# Fitting a helical minibinder to an ankyrin repeat protein

A binder at this site had to cover nonpolar side chains while accommodating the charged and polar groups around them, which are costly to strip of water. The target was an ankyrin repeat domain-containing protein from Paenibacillaceae, possibly a single domain of it.

Target sequence: MNWLEISKSKDVEQVRAAIGVLDINEQDNRGRTPLMLFLTNRMPTEAIRCLLGSRPDLEVEDKLGDTALKKAVKFKQIEAIQLLIEHGVKLDAPLEFRPVPGTQRDVIRT

Starting binder: SLREIRRLAREFRRAIRKGDLEEAKKILDEFRDLFIKNGSSKRFSIRMFAKMLRIYYKKKKIEEELEALKQ

This is the structural model for those sequences.
């Protein structure tokens, strides 16, 4: 059982069975996460909702620099876009920037 | 509110025409925040938001390619 096989199955029960067993943030040799595979293979919306319920990292980029949101937009997955937004996805890759203020000390302002 | 959403859509189109991608991204962030605040309202069309995102990503890619050619 692996995420690629599950992403082709259209079987939401296989997704439920894999959660807690497989690494939900695993990246393949192209940098793709299970969420990206589900979008690319057009898994049913319920499967995507199930995966999102496990709180995967939505900001992972594949080797092309694409996040799950960019994949969903590219493949016109309207319901997935809605779900991603509801789960707090960022609309573009954040700039690498200075550490967040607070006890991190010294946060340099440059 | 629906008036705020319509204003943002107009401003987004204007920013895209001017090539001001920083403003366009800011408008997308405001649009997302209104979508979340309104809770998937039918009048806040996810399809319009998806179209704006696609336009933004396409325009940004073109600018990145043009910048790469300037070296």
């Amino acid at each position: 059982m692996n995420w690629l096989e599950i992403s082709k199955s259209k079987d939401v029960e296989q997704v439920r069975a894999a959660i807690g067993v497989l690494d939900i943030n695993e990246q393949d040799n192209r940098g793709r996460t299970p969420l990206m595979l589900f979008l690319t293979n057009r898994m049913p919306t319920e499967a995507i909702r199930c995966l999102l319920g496990s709180r995967p990292d939505l900001e992972v980029e594949d080797k092309l620099g694409d996040t799950a949101l960019k994949k969903a937009v590219k493949f016109k997955q309207i319901e997935a876009i809605q779900l991603l937004i509801e789960h707090g996805v960022k609309l573009d890759a954040p700039l690498e920037f200075r550490p967040v203020p607070g006890t991190q000390r010294d946060v340099i302002r440059t | 509110s629906l008036r705020e959403i319509r204003r943002l859509a107009r401003e987004f189109r204007r920013a895209i025409r001017k090539g001001d991608l920083e403003e366009a991204k800011k408008i997308l962030d405001e649009f997302r925040d209104l979508f979340i605040k309104n809770g998937s309202s039918k009048r806040f069309s996810i399809r319009m938001f998806a179209k704006m995102l696609r336009i933004y990503y396409k325009k940004k890619k073109i600018e990145e390619e043009l910048e790469a050619l300037k070296q």

All structures and binding outcomes here were predicted by computation, and none was measured. Each design was made from, and compared with, the best so far, called the incumbent. All changes were in the binder.

## Helix 3 and the surface around target Val73

The first design, D29A+R54S, replaced Asp29, which grazed target Leu91, and Arg54, which rested against target Val73. Predicted binding was weaker. Ala29 kept its marginal contact, but Ser54 scarcely reached Val73, suggesting that arginine's long carbon stem had provided useful cover.

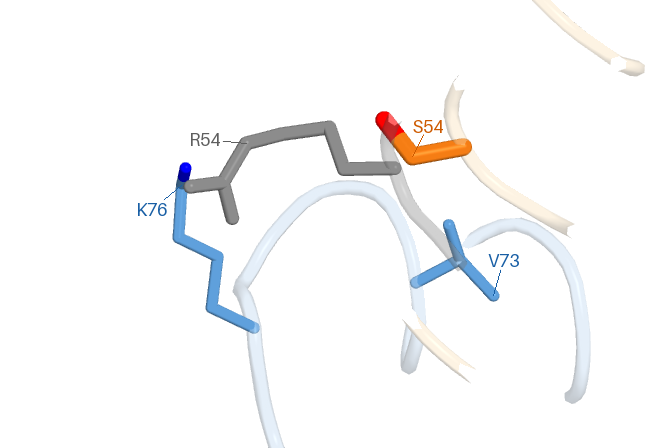
R54S beside target Val73 and Lys76, with the old side chain gray, the new one orange and target residues blue. Throughout, dashed lines are the polar contacts of just the one model drawn; a bond that most other predictions lack is treated as absent in the text.

Y57L replaced a tyrosine that lay against target Lys70 and Val73 and hydrogen-bonded to the backbone of target Leu91. Predicted affinity decreased sharply, and the binder could not be placed reliably. Leucine offered neither a broad ring nor a hydroxyl, and either loss could have mattered.

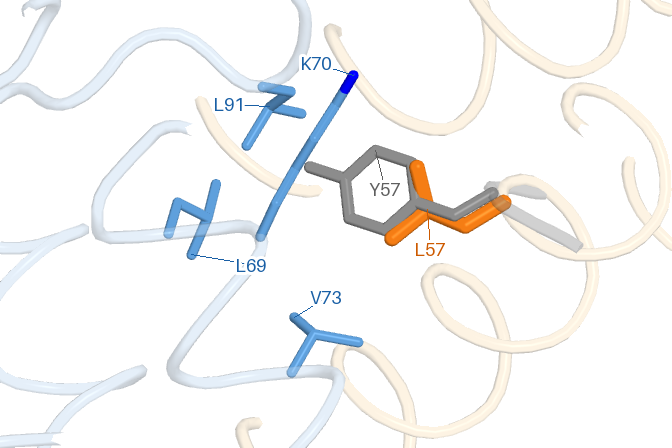
Y57L overlaid on the earlier pose, with target Leu69, Lys70, Val73 and Leu91.

R54E+Y57K altered both of those neighbors of target Val73. The pair was computed to be highly unfavorable, leaving no trustworthy complex. Losing the tyrosine may have been enough, although the charge reversal could have contributed.

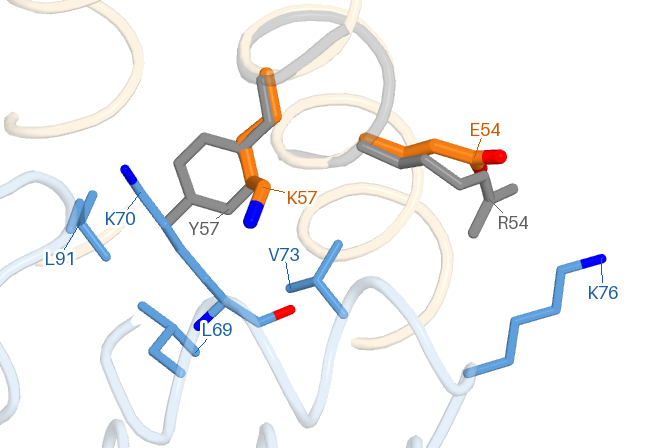
R54E+Y57K on the earlier pose, near target Lys70, Val73, Lys76 and Leu91.

K25R+F35K+R54W changed Lys25, which touched target Asp92, Phe35, which covered target Gln82 and Ile85, and Arg54 beside target Val73. This design was far inferior by the score, its placement uncertain. A charge on a nonpolar patch and the bulk of tryptophan were both plausible causes.

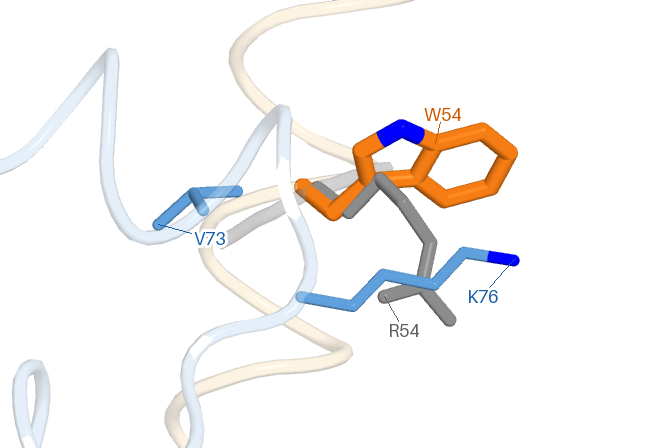
R54W on the earlier pose, beside target Val73 and Lys76.

L28Y+A50L+Y57F altered the hydrogen-bonding Tyr57 and two lightly engaged residues, Leu28 near target Leu91 and Ala50 near target Val73, Ile78 and Ile81. Predicted binding was much weaker, and no dependable arrangement emerged. Phenylalanine could not make the backbone hydrogen bond, but crowding by the two enlarged side chains was also possible.

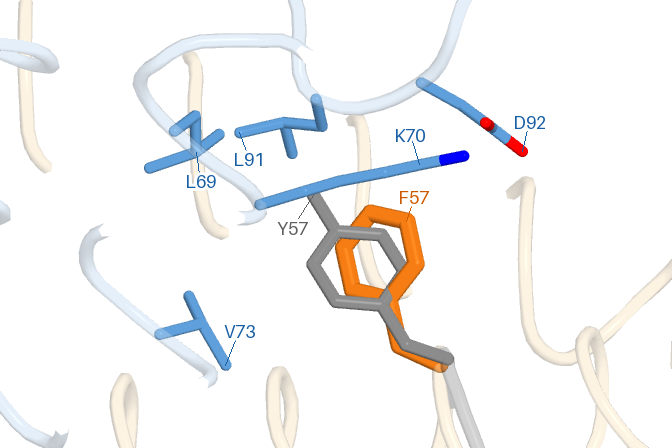
Y57F on the earlier pose, with target Lys70, Val73 and Leu91.

## The edge at target Leu91 and Asp92

R6K+D29E replaced Arg6, which had no lasting target contact, and Asp29, at the fringe of target Leu91. Predicted affinity increased, and this design became the incumbent. Lys6 remained unengaged and Glu29 still only brushed Leu91, but binder Tyr56 now leaned on target Asp92, and binder Lys60 formed a salt bridge to that aspartate. These contacts may explain the gain, though how either change produced them was unclear.

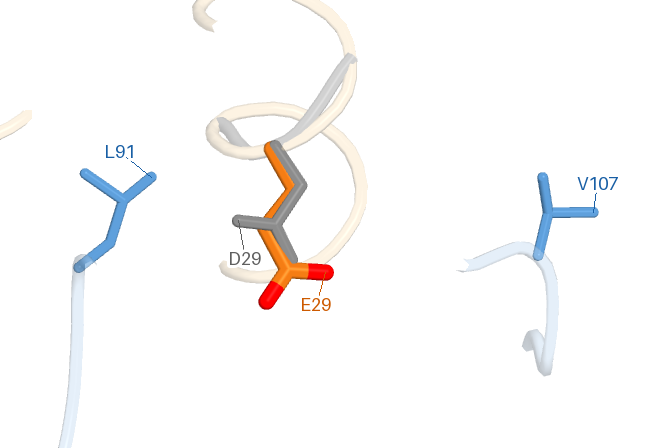
D29E near target Leu91 and Val107, with the old binder overlaid on the new pose.

I36S+Y56N changed Ile36, which met target Ile85, and Tyr56, which both touched and hydrogen-bonded to target Asp92. The result was far inferior by the score and had no reliable binding geometry. Both replacements were smaller and more polar, so they probably gave up packing surface.

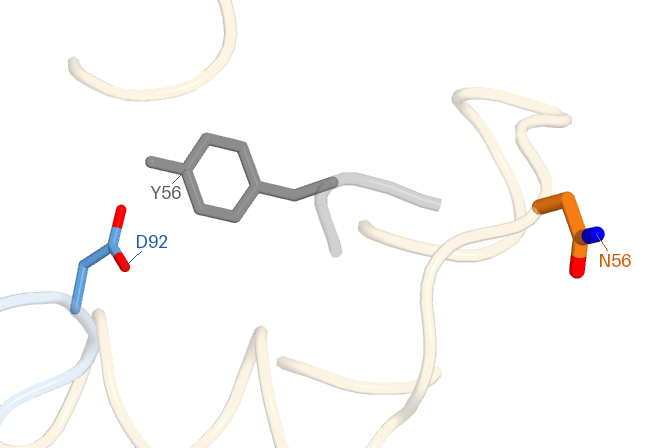
Y56N on the earlier pose, beside target Asp92.

E29D+R32Y+D33Q altered Glu29, which skimmed target Leu91, Arg32, which lay against it, and the unengaged Asp33. Predicted affinity decreased greatly, and the docking became uncertain. A rigid ring may have fitted poorly where arginine could bend, but the reversal at position 29 could also have cost something.

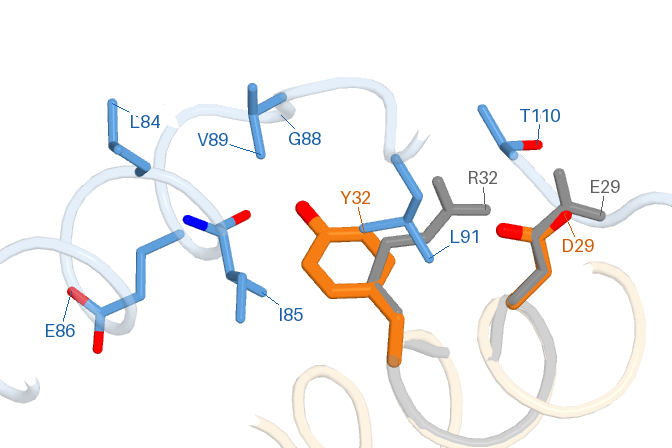
E29D+R32Y on the earlier pose, near target Ile85, Glu86, Val89 and Leu91.

## The nonpolar center

I46F replaced an isoleucine seated against target Ile78 and Gln82. It was computed to be unfavorable. Phe46 kept both partners, but the binder shifted: its Arg32 reached target Ile85 while its Phe49 lost target Leu91. The larger ring seemed to be accommodated at the expense of packing elsewhere.

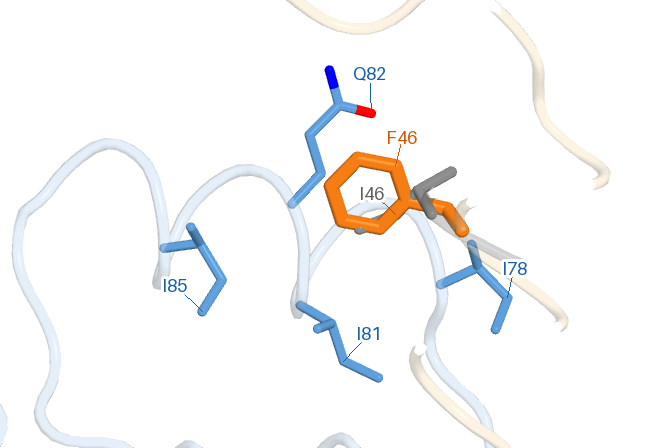
I46F among target Ile78, Ile81, Gln82 and Ile85.

E22Q+L53N changed Glu22, then without a consistent partner, and Leu53, which pressed on target Val73. Predicted binding was far weaker, with no credible placement. The likelier cause was Asn53, whose amide would find few hydrogen-bond partners on a hydrocarbon surface.

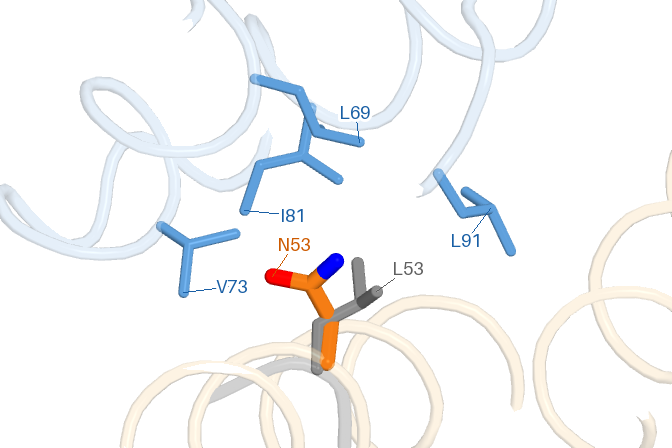
L53N on the earlier pose, among target Leu69, Val73, Ile81 and Leu91.

F49L replaced a ring that spanned target Ile85 and Leu91. This design was superior by the score and became the incumbent, retaining R6K+D29E. The binder shifted, with Leu49 staying on Ile85 and binder Leu53 taking over the contact with Leu91. A smaller but still nonpolar side chain probably let the helix settle more comfortably.

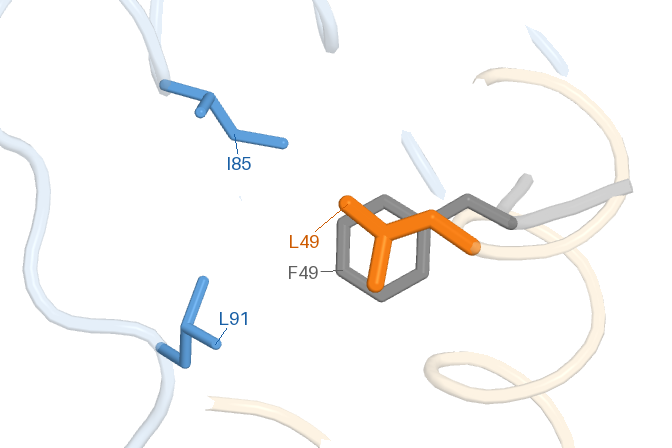
F49L beside target Ile85 and Leu91.

## Helix 2 and its neighbors

E23R+K25L+E30R replaced two glutamates lacking steady partners and Lys25, which by then only grazed target Asp92. Predicted binding was stronger, and all three changes were carried forward. Leu25 made fuller contact with Asp92, while neither arginine engaged the target consistently. Closer packing may have helped, but its effect could not be separated from the altered surface charge.

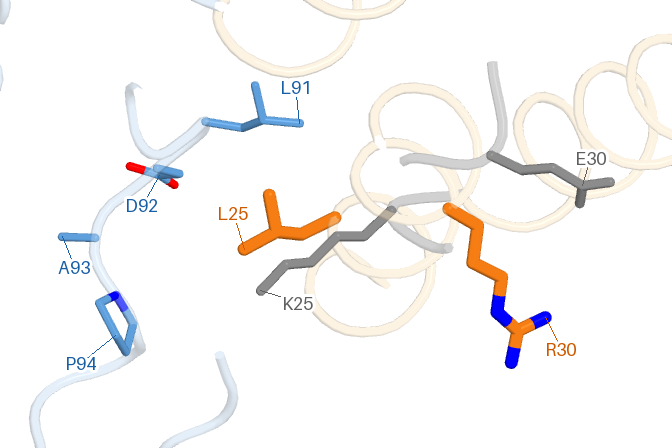
K25L+E30R with target Leu91, Asp92, Ala93 and Pro94.

E22D+L25V+F35E changed Glu22, now touching target Leu95, Leu25 on target Asp92, and Phe35 on target Gln82 and Ile85. The combination was computed to be very unfavorable, and its position on the target was unresolved. Glu35 would have put a charge beside Ile85 and near target Glu86, while the other two replacements may have lacked reach.

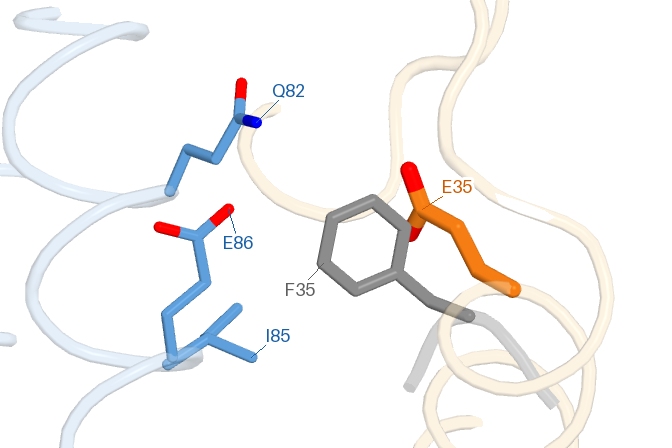
F35E on the earlier pose, near target Gln82, Ile85 and Glu86.

R32I+R54Y+Y57V replaced Arg32 on target Ile85 and Leu91, Arg54 on target Val73 and Lys76, and Tyr57 with its bond to the target backbone. Predicted affinity decreased steeply. The binder sat differently, with Ile32 at target Lys76, Tyr54 at target Leu91 and Val57 at target Gln82 and Ile85. The original side chains had probably helped set its orientation.

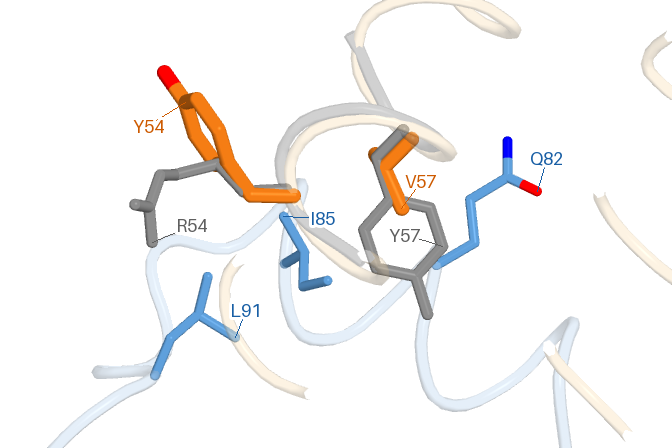
R54Y+Y57V near target Gln82, Ile85 and Leu91, with the old binder overlaid on the new pose.

## The binder's loop and the patch around target Gln82

G39K changed a loop glycine with no regular target contact. Predicted binding was essentially unchanged, and the incumbent stayed. Although the binder moved, Lys39 found no stable partner, presumably remaining in solvent.

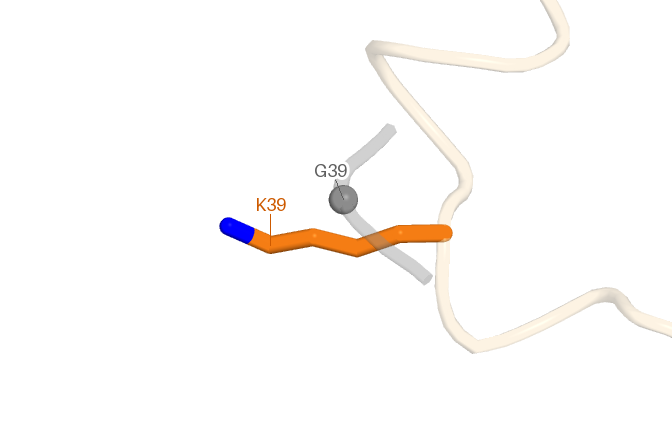
G39K, with no target residue near enough to be drawn.

L25V+L28V+I46L altered Leu25 on target Asp92, Leu28 at the margin of target Leu91, and Ile46 on target Ile78 and Gln82. The design was greatly inferior by the score and could not be docked with confidence. All three residues remained nonpolar, so length and branching likely mattered, perhaps along with valine's lower tendency to form helices.

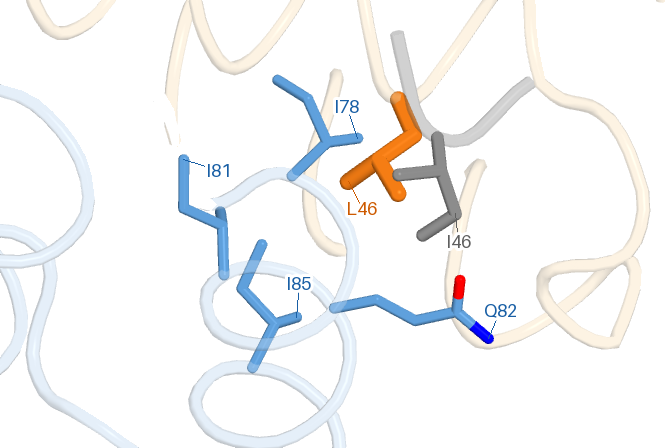
I46L among target Ile78, Ile81, Gln82 and Ile85.

K18R+F35Y replaced the unengaged Lys18 and Phe35, which lay across target Gln82 and Ile85. Predicted binding was much weaker. Arg18 found no partner, and in a shifted pose Tyr35 kept Ile85 but lost Gln82. The added hydroxyl was the likelier cause, consistent with the lysine and glutamate variants, though position 35 was never changed alone.

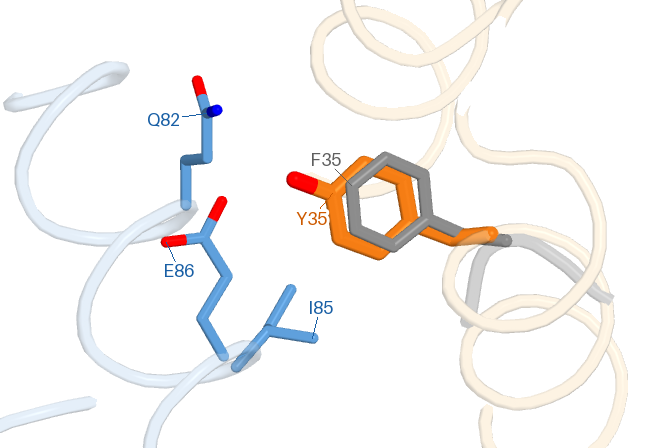
F35Y near target Gln82, Ile85 and Glu86, with the old binder overlaid on the new pose.

## The interface as a whole

The best design carried R6K+E23R+K25L+D29E+E30R+F49L. It was far superior to the start by the score, and its interface was predicted with confidence.

Final binder: SLREIKRLAREFRRAIRKGDLERALKILERFRDLFIKNGSSKRFSIRMLAKMLRIYYKKKKIEEELEALKQ

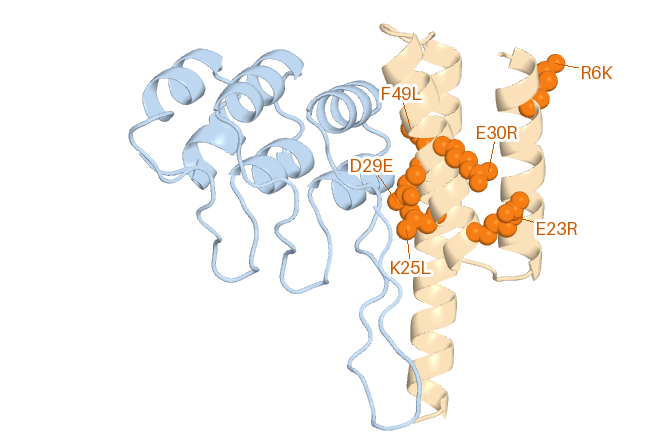
The final complex, with the target pale blue, the binder pale orange and side chains that differ from the start as orange spheres.

The predictions favored a closely fitted nonpolar center, with binder Phe35, Ile36 and Leu49 on target Ile85, binder Ile46 on target Ile78, and binder Leu53 spanning target Val73 and Leu91. Single changes supported isoleucine over phenylalanine at binder position 46, leucine over phenylalanine at 49, and tyrosine over leucine at 57, where it combined packing with a hydrogen bond to the target backbone.

Around that center, the favored binder kept long arginines at 32 and 54 and surrounded target Asp92 with nonpolar Leu25, hydrogen-bonding Tyr56 and positively charged Lys60. The predictions argued against replacing Tyr57 or putting a ring at 46. Less certainly, since the changes came in groups, they also disfavored polar or charged groups at binder positions 35, 36 and 53, and shorter side chains at 25, 54 and 56.